# Tuning a Minibinder Against a WD40 Repeat Protein

The target is a WD40 repeat domain-containing protein from an unclassified Endozoicomonas, and the sequence shown may be just one domain of it. The binding site spans strands and loops, mostly toward the C-terminal end, and mixes hydrophobic, polar and charged side chains.

Target sequence: MTASEDKTAKIHDQQTNGSWQHKTTIQHDGAVRSATFCADSRHVVTASHDNTAKIYGLLADGSWVEKATISHKDLIESVTFSADGCLVVTASYDSMAKIYGLGADGSWLEKATIQHKKAVRSANFSADGQFVVTTSEDETARITELWSGD

Starting design, a helical minibinder of 94 residues: SRNREEAKRLKEIQKVFDDPEFQKLLKEALKAIRKGDDSYYTLLMKMEDFIERKFPGGGKSPEAQVLMNLIRKALRAEKEAAKKKKKKKKKKKQ

Folding the sequences together gives this model.
């Protein structure tokens, strides 16, 4: 998996002989700042100066398809998977963290938004995936429970 | 009833996090990291001590471990963010 400032991220797959094969190109409207594989090796997320993060997923036929675009009104500082690969959280200068989750049908949908008073500097999942911790330029950190206990 | 016990456990974690004394330590730690002041390690130790005292079983409590993990992740992420800002300032001055 590679990211580049030419507005693309390229997914490569290592063959059994150790060589790398280009599988797909992820297009953005701005420089790609980061690209991260999920630990499951079946999802990837990119973050770009176009204020979006894109989630791509691997289909059964071996092709990669865009599953979601996470849009913010300002720069995305980071994007992170949960340990089980079923959740993604973004941290943005627009003072929001957004959480997307993988549904049973393979779709990715917005699950929650965490609002701070100033830019969100980071967002990370707890090891068990039940909380998100966010830090902000508003001099606070918050933890947010992802389930209401139903 | 298992899901209700889990929900109660999660709310106890939230209560400890929201304690004013804990929040003061956390705010001080974040400020120290942003200034590049390594004294935040002492504040982290105080926060971990606080967490251990609030849960039965201390540091072995699953609840304490979740909260300690969250705090360590938050401080690590803040430290990494502070490093990025320092690099940008240095480049602009050159």
């Amino acid at each position: 998996m590679t990211a580049s400032e030419d507005k693309t991220a390229k997914i490569h797959d290592q063959q059994t002989n150790g060589s790398w094969q280009h599988k797909t190109t992820i297009q953005h409207d701005g420089a790609v700042r980061s690209a991260t594989f999920c630990a499951d090796s079946r999802h990837v997320v990119t973050a770009s100066h176009d204020n979006t993060a894109k989630i791509y997923g691997l289909l059964a036929d071996g092709s990669w398809v865009e599953k979601a675009t996470i849009s913010h009104k300002d720069l995305i500082e980071s994007v992170t998977f949960s340990a089980d690969g079923c959740l993604v959280v973004t941290a943005s200068y627009d003072s929001m963290a957004k959480i997307y989750g993988l549904g049973a049908d393979g779709s990715w949908l917005e699950k929650a938004t965490i609002q701070h008073k100033k830019a969100v500097r980071s967002a990370n999942f707890s090891a068990d995936g039940q909380f998100v911790v966010t830090t902000s330029e508003d001099e606070t950190a918050r933890i947010t429970e992802l389930w209401s206990g139903d | 009833s298992r899901n209700r016990e889990e929900a109660k456990r999660l709310k106890e974690i939230q209560k400890v996090f929201d304690d004013p004394e804990f929040q003061k330590l956390l705010k001080e730690a974040l400020k120290a990291i942003r200034k590049g002041d390594d004294s935040y390690y002492t504040l982290l130790m105080k926060m971990e001590d606080f967490i251990e005292r609030k849960f039965p079983g201390g540091g072995k409590s699953p609840e304490a471990q979740v909260l300690m993990n969250l705090i360590r992740k938050a401080l690590r992420a803040e430290k990494e963010a502070a490093k990025k800002k320092k690099k940008k300032k240095k480049k602009k001055k050159q």

All structures and outcomes here are computed rather than measured, so read each binding effect as a prediction.

Each design is compared with the baseline, meaning the best design so far. Target residues are always labelled as such, and all others belong to the binder.

## Helices 1 and 4 around target F131

Q: Suppose N3S is present in helix 1. Does the design become a poorer binder of the target?

A: No, it is predicted to be about as good as before. N3 only grazes G149 and D150 at the end of the target chain, and the smaller serine finds no lasting partner. There seems to be little to lose here, and the baseline keeps N3.

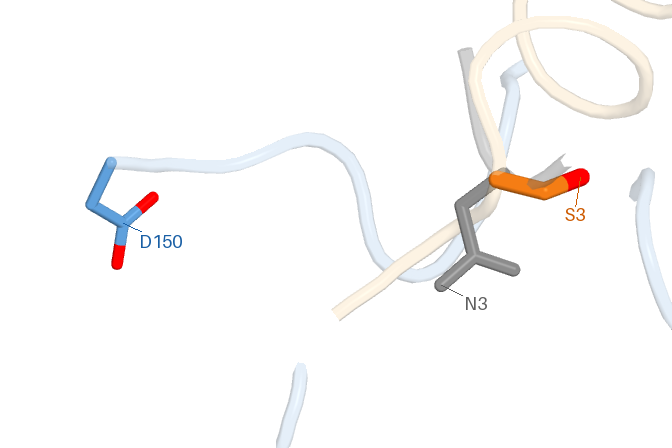
N3S beside target D150, with the old side chain in gray, the new one in orange and the target residue in blue. Dashes in these pictures mark polar contacts in a single prediction; the description keeps to bonds found in a majority of the models.

Q: Can V66L and K73R, together in helix 4, be regarded as beneficial for engagement of the target?

A: No, the pair is predicted to be detrimental and is dropped. Leucine rests against target F131, as valine does. Arginine keeps the lysine's hydrogen bond to the backbone of target F125 but gives up its packing against target N124, while N69 loses its hydrogen bond to the backbone of target A127. The larger side chains may seat the helix less well, but neither mutation can be blamed individually.

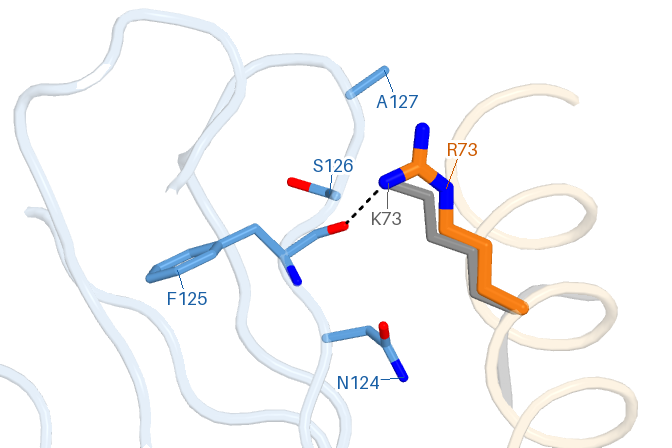
K73R with target N124, F125, S126 and A127.

Q: Is this binder improved by L70Y in helix 4?

A: It appears not; predicted binding worsens greatly. L70 nestles against target S126, F131 and V133, a largely hydrophobic patch suited to a branched aliphatic side chain. With tyrosine, the binder cannot be placed reliably on the target, so its new contacts are unknown. A rigid ring tipped with a hydroxyl is probably too bulky for the space, and L70 stays.

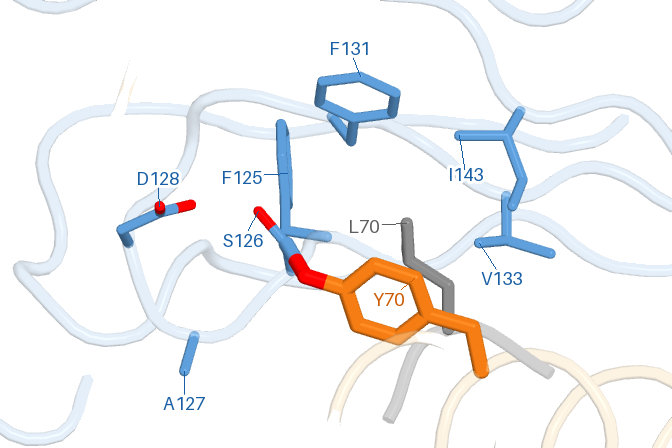
L70Y amid target residues including S126, F131, V133 and I143.

Q: How would I13L, in helix 1, change the interaction with the target?

A: It is expected to weaken it. I13 lies against target F131, whereas leucine reaches both target F131 and I143, so the contacts alone do not explain the decline. The two side chains differ only in where they branch, which suggests that shape matters here. The baseline retains I13.

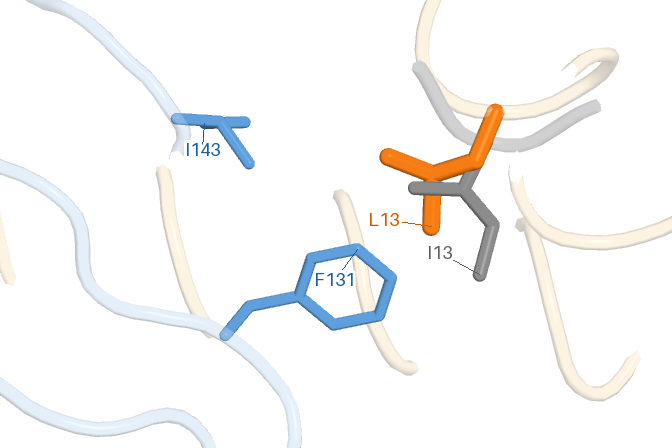
I13L next to target F131 and I143.

Q: How would you characterise the impact of L10R with Q14L, both in helix 1, on the bound state?

A: The modelled bound state is about as stable as before. L10 packs against target Q130, F131 and E145. Arginine leaves target Q130, keeps the other contacts and forms a salt bridge with target E145. At position 14, leucine preserves the glutamine's contact with target I143 and also meets target F131, while E6 loses its hydrogen bond to target Q130. Gains and losses may cancel, and the baseline is unchanged.

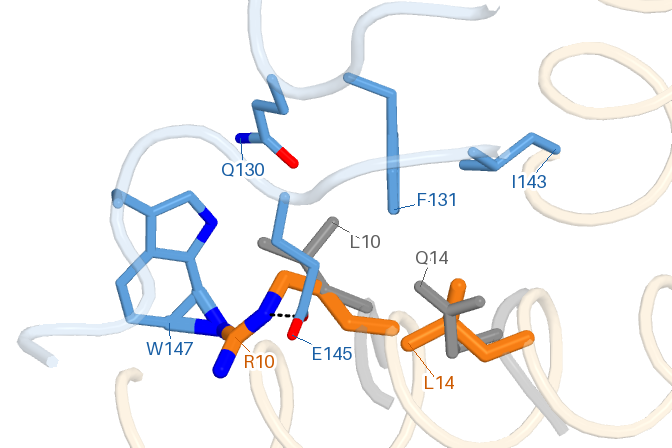
L10R and Q14L with target Q130, F131, I143, E145 and W147.

Q: Suppose L10R is present by itself. Does the design become a poorer binder?

A: No, it is predicted to be a better one, and L10R enters the baseline. Arginine maintains the leucine's packing against target Q130, F131 and E145, adding a salt bridge to target E145 and a hydrogen bond to the backbone of target W147. Its long hydrocarbon stem plausibly stands in for leucine while its charged tip reaches polar partners.

Q14 also gains a hydrogen bond to the backbone of target I143. A leucine side chain cannot make that bond, which may be why Q14L cancels the benefit in the previous design.

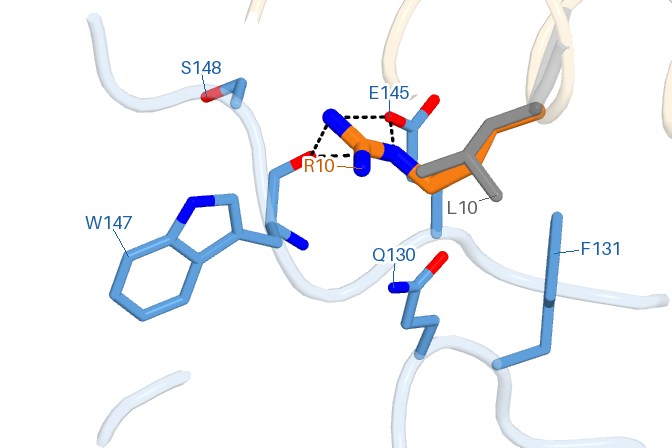
L10R with target Q130, F131, E145, W147 and S148.

Q: Can E5L, in helix 1, be regarded as beneficial for engaging the target?

A: No, its computed effect is inconsequential. Neither glutamate nor leucine stays in touch with the target. Elsewhere, R10 gains a hydrogen bond to target Q130 and K84 is no longer near the like charge of target R33, but these shifts bring no clear advantage. E5 is kept.

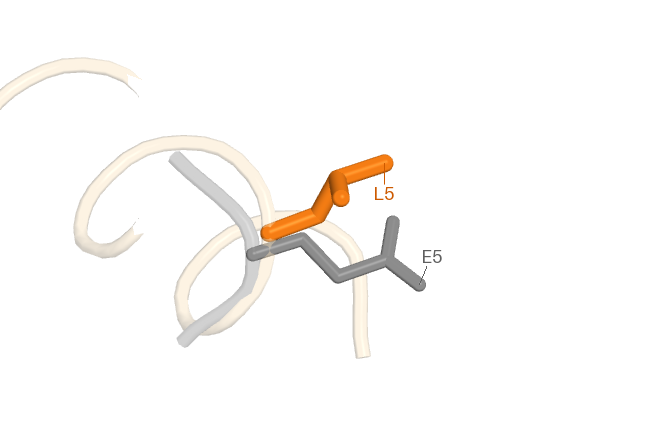
E5L, with no target residue close enough to be drawn.

Q: Is the binder improved by Q14T in helix 1 combined with L70W in helix 4?

A: It appears not; predicted binding is far worse, and both mutations are discarded. In the baseline, Q14 packs against target I143 and hydrogen bonds to its backbone, while L70 sits on target S126, F131 and V133. The mutant has no trustworthy bound arrangement to compare. The resemblance to L70Y points to crowding by a large aromatic ring, although Q14T may contribute.

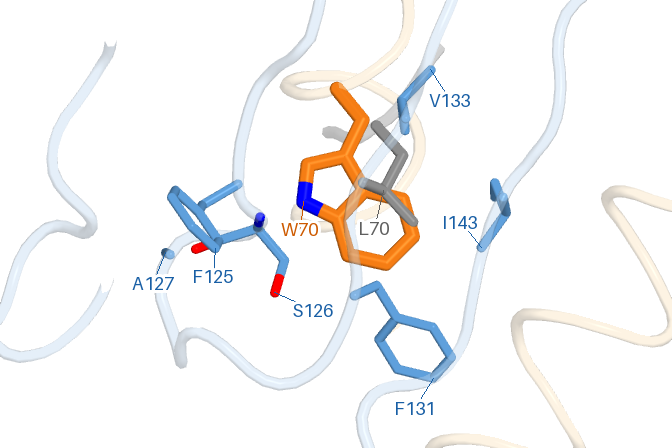
L70W amid target residues including S126, F131, V133 and I143.

## Helices 2 and 4 around target R121 and E139

Q: How would A81E, in helix 4, change the interaction with the target?

A: It likely wouldn't change it, according to the prediction. A81 only brushes target R121. Glutamate is long enough to pack against target E77 and R121, but it brings its negative charge close to that of target E77. Repulsion may offset the added packing, and the mutation is not adopted.

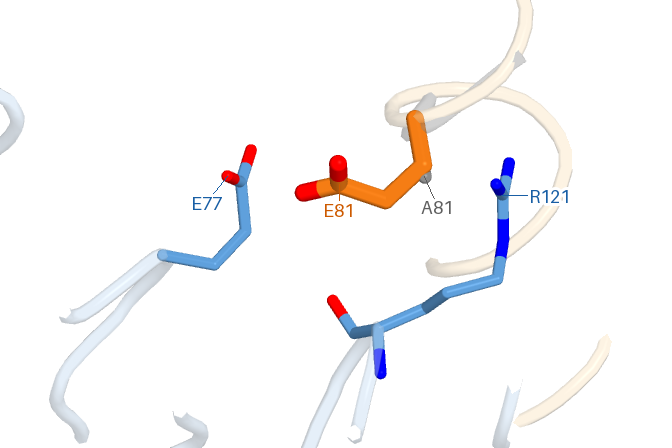
A81E near target E77 and R121.

Q: How would you characterise the impact of K31R, in helix 2, on the bound state?

A: Its predicted stability is essentially unaltered. Lysine and arginine each form a salt bridge with target E139, so the exchange seems to supply the same chemistry in a different shape. K31 remains.

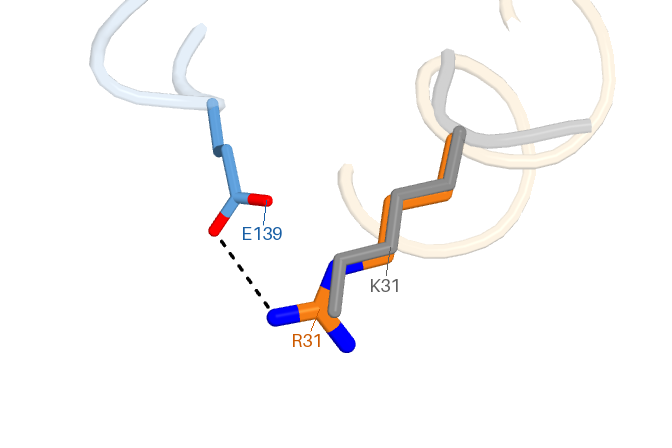
K31R beside target E139.

Q: Suppose helix 4 carries both E78D and A81V. Is the result a poorer binder?

A: No, it is predicted to be a better one, and both mutations join L10R in the baseline. The shorter aspartate preserves the glutamate's packing and salt bridge with target R121 and its hydrogen bond to target T135, and adds a hydrogen bond from its own backbone to target R121. Valine, unlike alanine, settles against target E77 and R121, and does so without the negative charge of A81E.

Elsewhere, L30 comes to rest on target T140, while N69 loses its hydrogen bond to the backbone of target A127 and K73 its packing against target N124. A closer fit around target R121 may outweigh those losses, but neither mutation is tested alone, so the credit belongs to the pair.

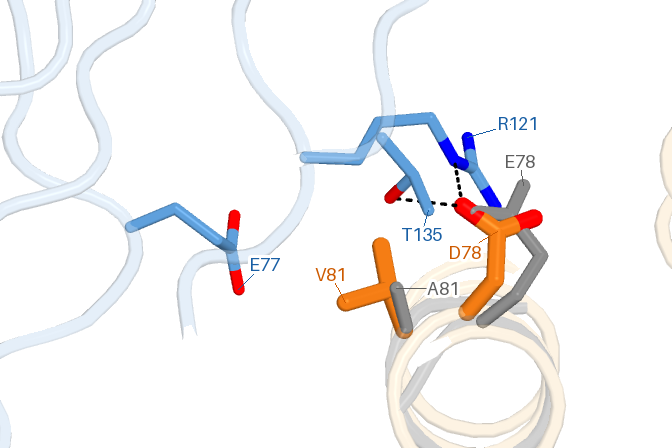
E78D and A81V with target E77, R121 and T135.

## The flank of helix 1 and the C-terminal stretch of helix 4

Q: Can K11R in helix 1, together with A77S in helix 4, be regarded as beneficial?

A: No, the pair is inconsequential for predicted binding and is left out. Position 11 has no persistent target contact with either side chain. A77 skims target S122 and N124, whereas serine hydrogen bonds to target N124, and K73 regains its packing against that residue. The new bond may merely repay the cost of taking polar groups out of water.

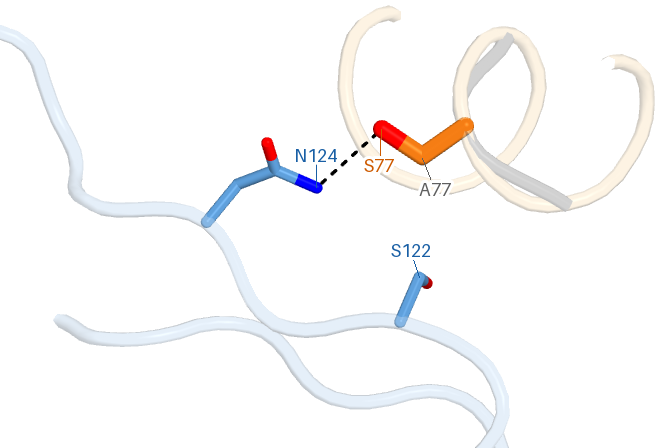
A77S near target S122 and N124.

Q: Is the binder improved by E5L in helix 1 plus K84R in helix 4?

A: It appears not; modelled binding hardly changes, and the baseline stands. Position 5 remains off the interface. K84 forms a salt bridge with target E77 in the current baseline, and arginine keeps it while approaching the positive charge of target R33. It therefore seems to offer no new attraction.

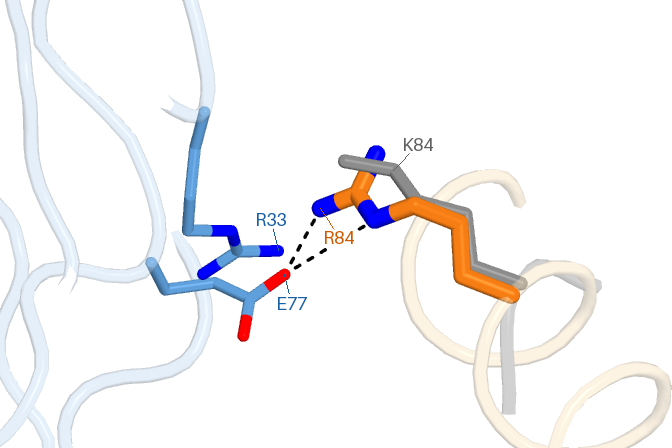
K84R with target R33 and E77.

Q: How would E5L alone change the interaction, now that the baseline includes D78 and V81?

A: It is expected to leave it much the same. Again, neither side chain at position 5 holds on to the target, which probably explains the indifference. K88 is no longer close to target R33, without evident benefit, and E5 stays.

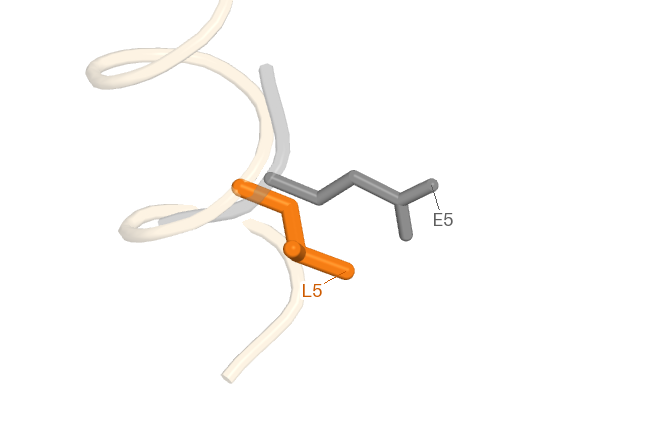
E5L on the binder, with no target residue within drawing range.

Q: How would you characterise the impact of K84R alone on the bound state?

A: The computed bound state is neither clearly stabilised nor destabilised. Both side chains pair with target E77, and arginine again lies near the like charge of target R33. Either basic residue appears to serve, so K84 is retained.

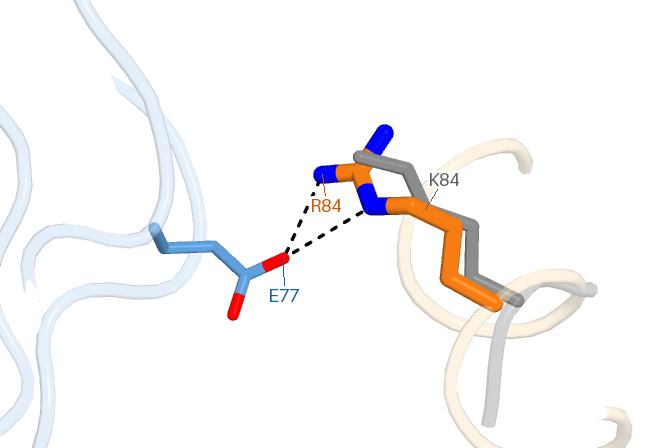
K84R beside target E77.

Q: Suppose K88T is present in helix 4. Does the design become a poorer binder?

A: No, it is predicted to be about as good as before. K88 sits near the positively charged target R33, while the short, neutral threonine makes no sustained contact. Any repulsion relieved is probably weak, perhaps because water screens it, and the mutation is not carried forward.

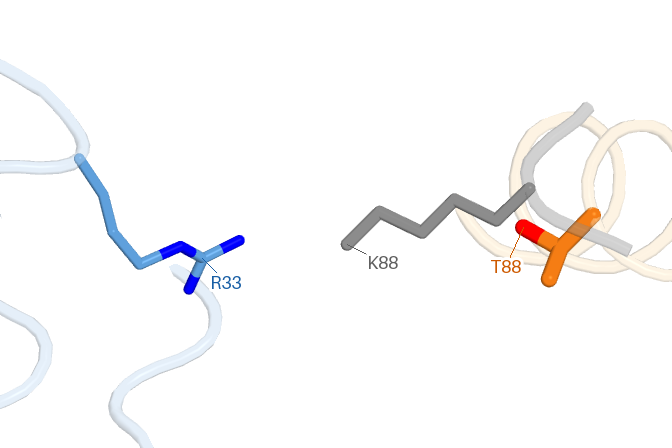
K88T near target R33.

## The whole interface

The best design overall carries L10R, E78D and A81V. It is predicted to bind far better than the starting design, and its interface is modelled with confidence.

Final sequence: SRNREEAKRRKEIQKVFDDPEFQKLLKEALKAIRKGDDSYYTLLMKMEDFIERKFPGGGKSPEAQVLMNLIRKALRADKEVAKKKKKKKKKKKQ

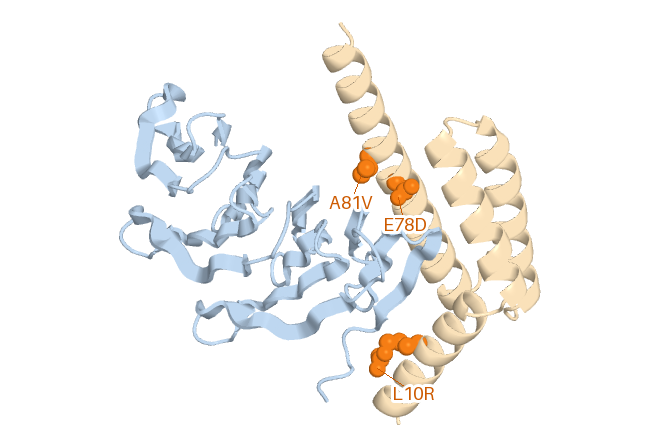
The whole final complex, with the target in pale blue, the binder in pale orange and the side chains changed by L10R, E78D and A81V as orange spheres.

The predictions favor closely fitted hydrophobic side chains over the target's strands. I13, V66 and L70 gather on target F131, L70 and A74 cover target V133, and F17 and L26 meet target A141. Of the residues tried, isoleucine is preferred at position 13 and leucine at 70, while the roles of F17, L26 and A74 rest on modelled contacts alone.

Around that patch, they favor side chains that combine packing with matched polarity: arginine at 10 for target E145, glutamine at 14 beside target I143, and aspartate at 78 paired with a compact, uncharged valine at 81 around target R121. Lysine and arginine do about equally well at 31 and 84.

The predictions argue most strongly against large aromatic residues at 70, and also against I13L, V66L combined with K73R, and Q14L alongside R10. They show little return from glutamate at 81, next to the acidic target E77, or from the mutations tried at 3, 5, 11, 77 and 88.